Student: The target is the ribosome maturation factor RimM: MSGVKFNIGKIVNTHGIRGEVKVVRITDFEDRFDPGNTVYLQDNKEYKPLVIATHRVHKGFDLLQFKGYGNINEVEAFKGLMLSIDEDQLTDLEEDAYYYHEIVGCKVVTSEGEELGKVKEILSPGANDVWVVQRMNAKDLLIPYIEQVVKQVDIENKIIKVQLMEGMLD
The starting minibinder is: PSEEEEEELEERLAELQAEHREYRRLARRGELTPREQVEYAAEHIEIALIARALGLLQDNRIVPRPR

Structure prediction before any mutation:
């Protein structure tokens, strides 16, 4: 039984005729695409291990070539498929993580004590988590999950303290 | 989204990720100005929204502590 997979990018097209694929990344870990790394291609609930042979950046996309896949005919079927890694390939697992259900529903207050609303959902692309706060009579507030903004998480009392930046309430 | 709209979002995401890499590098070194911190936070949000639109959000995720 395979372990939990963590998505790191999507192959959006081929590039050239020598087996490069264009990837849009959803990880902020720069080393994920280094040559020599193993990644997994998801195809119909199967995961195929691929070893990265080369990596370069072109117009914002990551261009990857895989060992053993040296021409377009070998990679054309990869278009639209996700690349992932095993959970055990994560080297910096955080010991004090929270479950999604522990955060949703928590009251969100400013450092000054103003109640903003409650967490409605979490948008997690893998590296750029955003907490969506439902407010009374106002648009949902999008809170980036970064240290400069999220100051305290108190699961027991269901309170989250945030420090807003100028313009975040717009 | 349509195939054309999907391609536009993919291109926008690639642009944002390229720009965000530089801000993230500076953030890790404590070198973002206050204005750049606002831009970094805004990019953080836009990336997540595009990822949602493209169906790229992770499933069954635990939430790590912030950095």
């Amino acid at each position: 039984m395979s372990g939990v997979k963590f998505n790191i990018g999507k192959i959006v097209n081929t590039h050239g005729i020598r087996g490069e694929v264009k990837v849009v990344r959803i990880t902020d870990f720069e080393d994920r695409f280094d040559p020599g790394n193993t990644v997994y291609l998801q195809d119909n609930k199967e995961y195929k291990p691929l070893v990265i042979a080369t990596h370069r950046v072109h117009k914002g996309f990551d261009l990857l070539q895989f060992k053993g896949y040296g021409n377009i005919n070998e990679v054309e079927a990869f278009k639209g498929l996700m690349l992932s890694i095993d959970e055990d390939q994560l080297t910096d697992l955080e010991e004090d993580a929270y479950y999604y259900h522990e955060i949703v529903g928590c009251k969100v207050v400013t450092s000054e004590g103003e109640e903003l609303g409650k967490v409605k959902e979490i948008l997690s692309p893998g590296a750029n988590d955003v907490w969506v706060v439902q407010r009374m009579n106002a648009k949902d507030l999008l809170i980036p999950y970064i240290e400069q903004v999220v100051k305290q998480v108190d699961i027991e009392n269901k309170i989250i303290k945030v420090q807003l930046m100028e313009g975040m309430l717009d | 989204p349509s195939e054309e709209e999907e391609e536009e979002l993919e291109e926008r995401l690639a642009e944002l990720q390229a720009e965000h890499r530089e801000y993230r590098r500076l953030a890790r070194r404590g070198e973002l100005t206050p204005r750049e911190q606002v831009e970094y936070a805004a990019e953080h949000i836009e990336i997540a929204l595009i990822a949602r639109a493209l169906g790229l959000l992770q499933d069954n995720r635990i939430v790590p502590r912030p950095r």

Tutor: Every structure here is computed rather than measured, as is every verdict on whether a change strengthens, weakens or maintains binding.

Student: What happens when the binder takes p.Glu6Lys and p.Arg67Ala?

Tutor: The variant scores level with the start, which remains the current lead. Glu6, in the first helix, only grazes the target's Lys10, and lysine finds no steady partner. At the tip of the binder's tail, arginine and alanine alike just brush the target's Glu147, so there seems little to lose.

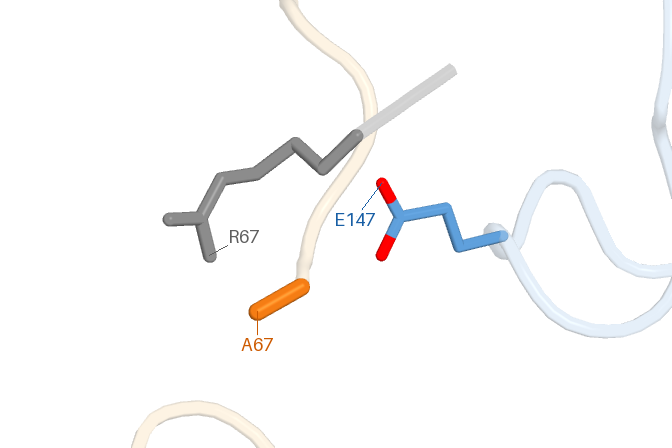
p.Arg67Ala near target Glu147, with the old binder laid onto the new pose; the old side chain is gray, the new one orange and the target's residues blue. The close-ups each come from a single predicted structure, whose polar contacts are dashed; the description keeps to bonds found in a majority of the models.

Student: What about p.Gln37Glu, in the second helix?

Tutor: The predicted effect is neutral, so it is not kept. Glutamine hardly reaches the target's Met165, and the similarly sized but charged glutamate only skims Met165 and Gln148.

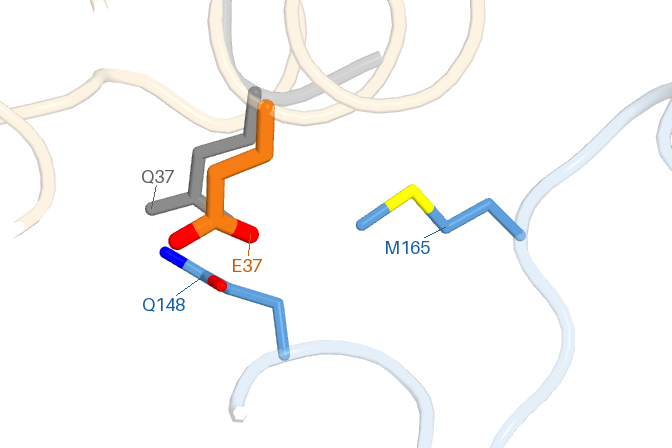
p.Gln37Glu beside target Gln148 and Met165.

Student: And p.Glu11Tyr with p.Gln58Val?

Tutor: This pair scores about the same and is set aside. Tyr11 rests against the target's Phe61, as glutamate does. In the tail, Val58 gives up glutamine's side-chain hydrogen bonds to the backbone of target Asn7 and Pro125, but retains the backbone-to-backbone bond with Ser124, which may be the more important link.

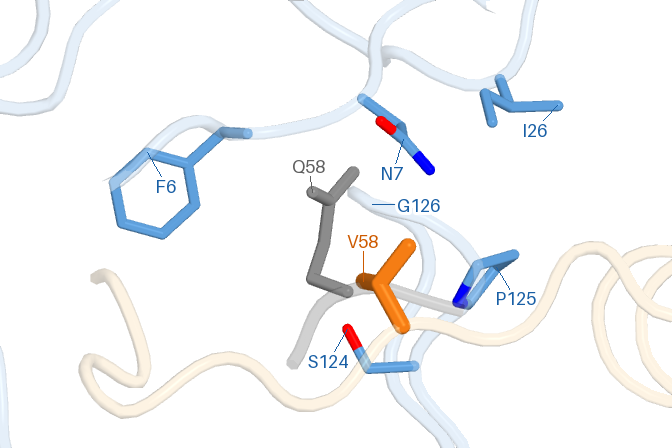
p.Gln58Val among target Phe6, Asn7, Ser124 and Pro125.

Student: How does p.Val63Thr fare?

Tutor: It is predicted to stabilize the complex greatly and becomes the current lead. Val63, in the tail, pairs its backbone with the target's Tyr98 and lies against Tyr98, Trp131 and Tyr145. Threonine has nearly the same shape but carries a hydroxyl. It preserves the backbone pairing, hydrogen-bonds to target Asp129 and Trp131, and trades Tyr145 for Tyr100 and Ile122. The tail appears to settle differently, since the binder's Arg61 now pairs its backbone with target Tyr100.

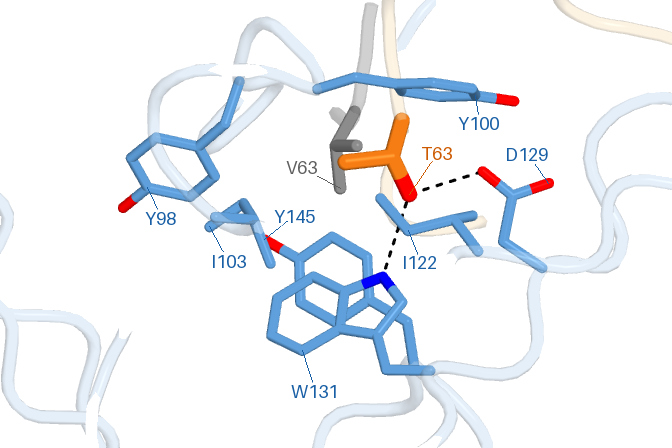
p.Val63Thr with target Tyr98, Tyr100, Ile122, Asp129 and Trp131.

Student: What do p.Leu49Ile and p.Asn60Trp do?

Tutor: The variant is expected to be a much weaker binder and is dropped. Leu49, in the second helix, touches the target's Leu142, whereas isoleucine has no steady contact. In the tail, Asn60 hydrogen-bonds to target Ser124; the bulky tryptophan loses that bond and lies against Ile26, Thr27, Asp28 and Tyr100. The binder's pose shifts, perhaps to fit the ring, though either substitution could be responsible for the loss.

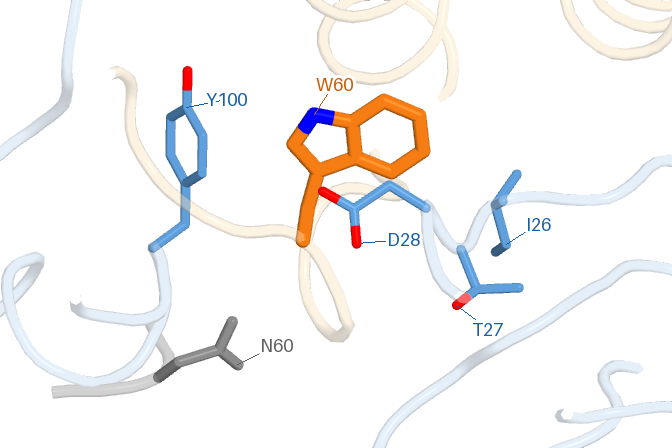
p.Asn60Trp near target Ile26, Thr27, Asp28 and Tyr100, with the old binder laid onto the new pose.

Student: What does p.Glu10Ile bring?

Tutor: Predicted binding is unchanged, and the current lead stands. In the first helix, Glu10 forms a salt bridge with the target's Lys10 and leans on Val12. Isoleucine forfeits the bridge but touches both Val12 and Phe61, so nonpolar contact plausibly makes up for the lost charge pair.

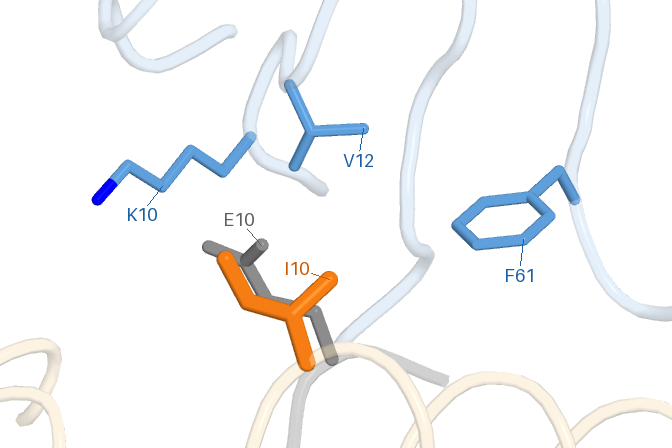
p.Glu10Ile next to target Lys10, Val12 and Phe61.

Student: And p.Leu13Gln, a turn further along?

Tutor: It scores below the current lead and is not kept. Both side chains meet the target's Val24, but a polar amide is probably a poorer partner for valine than leucine is. The salt bridge from the binder's Glu10 to target Lys10 also disappears.

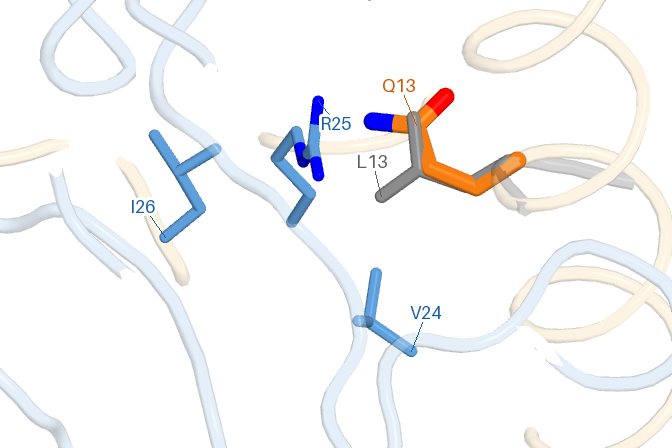
p.Leu13Gln by target Val24, Arg25 and Ile26.

Student: What if p.Arg61Gly is combined with p.Thr63Val?

Tutor: The combination scores level with the current lead, which keeps its place. Gly61 preserves arginine's backbone pairing with the target's Tyr100. Val63 loses the hydrogen bonds to target Asp129 and Trp131, yet still reaches Tyr100 and Ile122, unlike the starting valine. So the hydroxyl is dispensable in this setting. I infer that the seating of the tail matters most, and that removing the arginine side chain may offer another route to it.

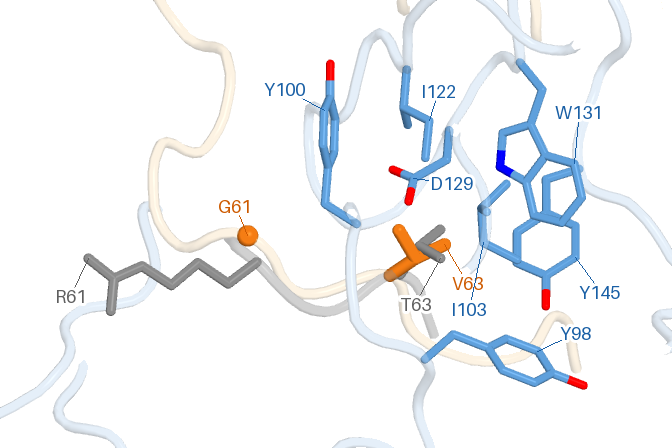
p.Thr63Val and p.Arg61Gly with target Tyr98, Tyr100, Asp129 and Trp131.

Student: How about p.Ile45Tyr and p.Ile47Leu, in the second helix?

Tutor: The predicted effect is strongly negative, so both are discarded. Ile45 nestles against the target's Leu142 and Pro144, while tyrosine holds only Leu142. Position 47 is marginal either way, with isoleucine grazing target Asn128 and leucine grazing Pro125 and Ala127. A large ring fitting poorly on the nonpolar patch is a reasonable suspect, but the pair does not isolate it.

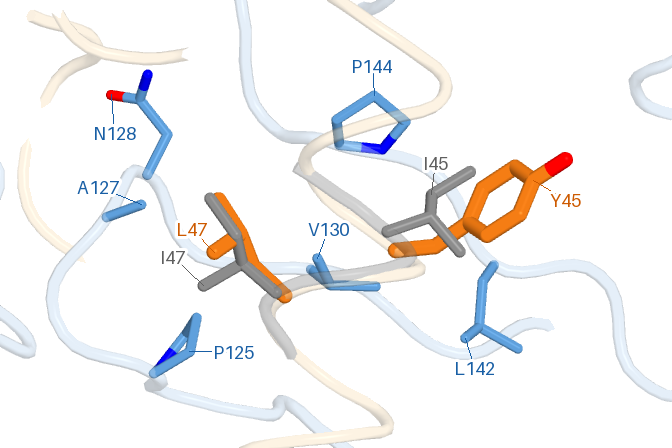
p.Ile45Tyr and p.Ile47Leu near target Pro125, Asn128, Leu142 and Pro144.

Student: What comes of p.Ala41Met, on the same face?

Tutor: It is expected to bind about as well, and is not carried forward. Alanine is only loosely in touch with the target, while methionine reaches its Pro144, Met165 and Met168. Meanwhile the binder's Gln37 and Tyr40 lose contact with target Gln148, which may offset the added packing.

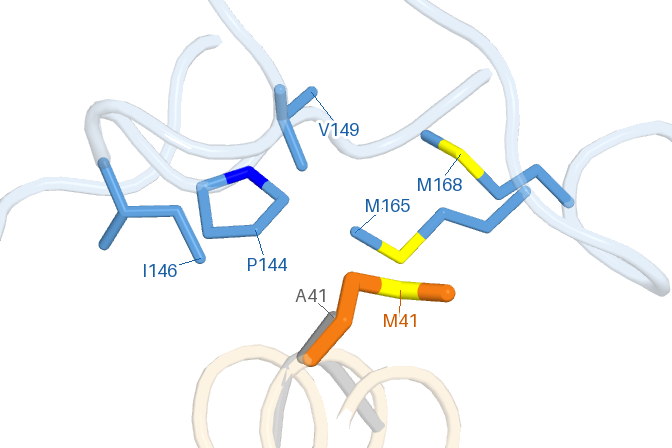
p.Ala41Met among target Pro144, Met165 and Met168.

Student: And p.Leu49Trp together with p.Asp59Tyr?

Tutor: They are predicted to destabilize the complex and are left behind. Trp49 meets the target's Leu142 just as leucine does, and Tyr59, in the tail, lies against target Tyr100, which aspartate scarcely reaches. These contacts don't explain the decline.

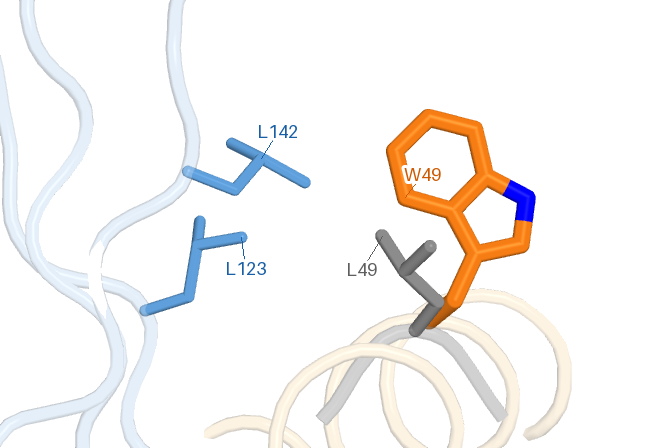
p.Leu49Trp beside target Leu123 and Leu142.

Student: What is the effect of p.Arg61Gln?

Tutor: It scores above the current lead and takes over, joining Thr63. Both residues pair with the target's Tyr100 through the backbone, so the direct contact doesn't account for the gain. Elsewhere, the binder's Ala48 picks up target Leu123 and its Gln58 leans on Ser124. Perhaps a shorter, uncharged side chain lets the tail sit more comfortably.

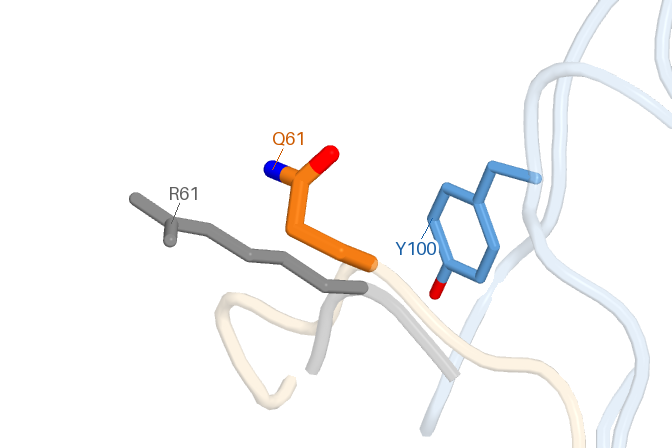
p.Arg61Gln next to target Tyr100.

Student: How does p.Gln37Glu do on this background?

Tutor: Here the predicted effect is negative, and Gln37 stays. Either residue only skims the target's Gln148 and Met165, so the contacts offer no explanation. The same substitution is neutral in the starting design, a reminder that outcomes can depend on the rest of the binder.

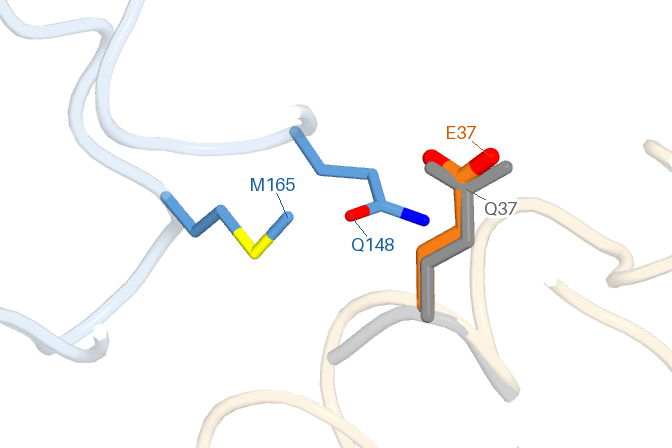
p.Gln37Glu near target Gln148 and Met165.

Student: What about p.Glu19Leu and p.Arg24Lys, in the first helix?

Tutor: Together they leave the predicted stability about where it is, and the variant is not adopted. Position 19 has no steady target contact with either residue. Arg24 hydrogen-bonds to the backbone of the target's Asp28, while lysine forms a salt bridge with its side chain, apparently an even trade.

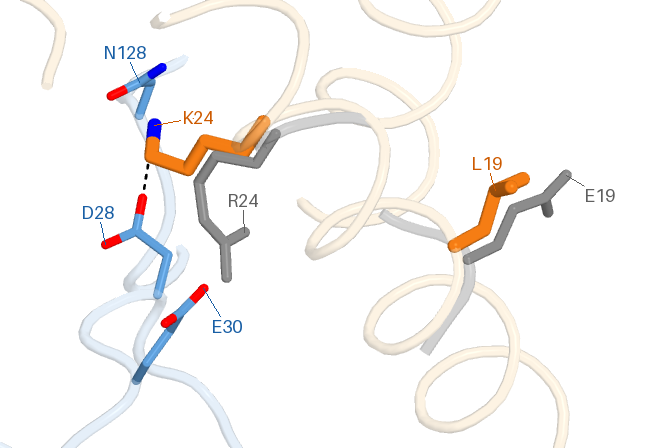
p.Arg24Lys and p.Glu19Leu, with target Asp28, Glu30 and Asn128.

Student: And p.Glu11Asp?

Tutor: It scores on a par with the current lead, which stands. In this design Glu11 only brushes the target's Phe61, as does the shorter aspartate, so little seems to ride on the length of this acid.

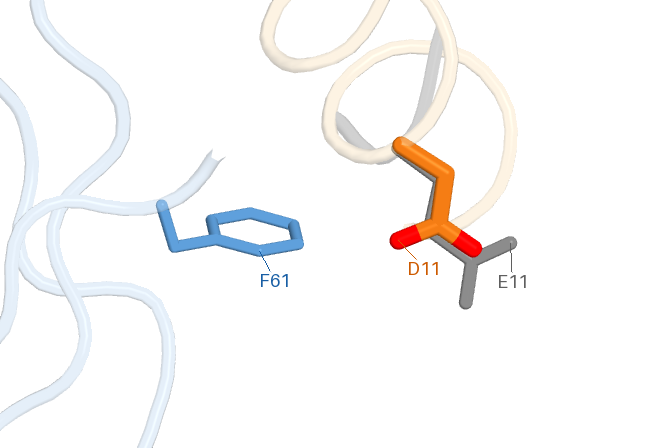
p.Glu11Asp beside target Phe61.

Student: What happens when p.Arg24Lys comes with p.Arg65Pro?

Tutor: The variant is expected to be a stronger binder and becomes the current lead, carrying both substitutions. Lys24 replaces arginine's bond to the backbone of target Asp28 with a salt bridge, and also hydrogen-bonds to target Asn128, as the binder's His20 now does. In the tail, Pro65 abandons arginine's salt bridge with target Asp96 and rests on Gly126. Proline restricts the backbone, which may steady the tail. Lys24 brings no gain alongside Leu19, hinting that proline contributes, but neither substitution appears alone.

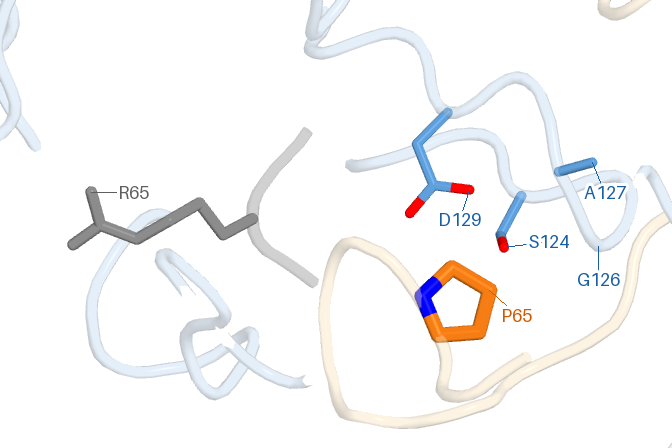
p.Arg65Pro near target Gly126 and Ala127, with the old binder laid onto the new pose.

Student: How does p.Ile62Asn turn out?

Tutor: It is predicted to destabilize the complex, so Ile62 is retained. Isoleucine lies against the target's Tyr99, which the polar asparagine hardly reaches. On either side, the binder's Gln61 and Thr63 lose their backbone pairing with target Tyr100 and Tyr98. This suggests that the nonpolar side chain holds the whole stretch in register.

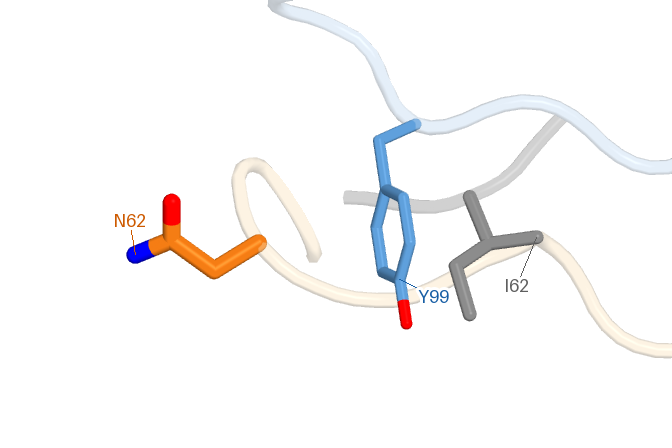
p.Ile62Asn by target Tyr99, with the old binder laid onto the new pose.

Student: And p.Glu11Gln with p.Lys24Arg?

Tutor: This variant scores below the current lead and is dropped. Gln11 touches the target's Phe61 as glutamate does. Arg24 keeps the salt bridge to target Asp28 but lacks lysine's hydrogen bond to Asn128, and the binder's His20 loses its bond to Asn128 too. A thinner network there is a plausible cause, though Gln11 may share the blame.

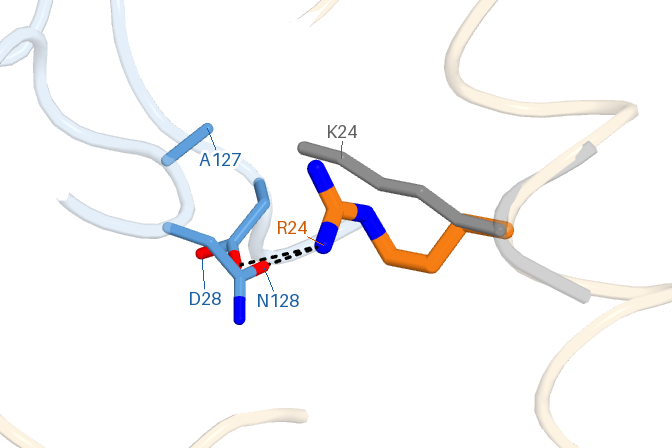
p.Lys24Arg with target Asp28, Ala127 and Asn128.

Student: Which design is best overall?

Tutor: The one carrying p.Arg24Lys, p.Arg61Gln, p.Val63Thr and p.Arg65Pro. It is expected to be a much stronger binder than the start, and its interface is predicted with confidence.
Its sequence is: PSEEEEEELEERLAELQAEHREYKRLARRGELTPREQVEYAAEHIEIALIARALGLLQDNQITPPPR

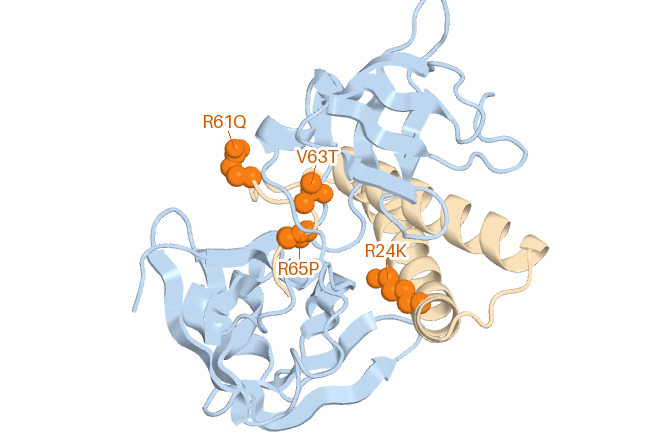
The whole final complex, with the target pale blue, the binder pale orange and the side chains that differ from the start as orange spheres.

Student: So what does RimM want from a binder?

Tutor: The predictions favor a tail whose backbone pairs with the target's Tyr98 and Tyr100. In the binder, that calls for glutamine over arginine at 61, a nonpolar isoleucine at 62 against target Tyr99, and a small branched residue at 63. Threonine there adds bonds to target Asp129 and Trp131, although valine serves when Gly61 accompanies it.

On the helices, they favor medium-sized aliphatic side chains: Leu13 against the target's Val24, Ile45 against its Leu142 and Pro144, and Leu49 against its Leu142. Around target Asp28 and Asn128, the favored partners are polar: the binder's His20, His44 and Lys24, the last showing its benefit in company with Pro65.

They disfavor polar amides at binder positions 13 and 62 and, on a Gln61 background, glutamate at 37. Large aromatics at 45, 49, 59 and 60 also warrant caution, although each is seen only in a paired substitution. Extra nonpolar contact at 10 or 41 brings no predicted gain by itself.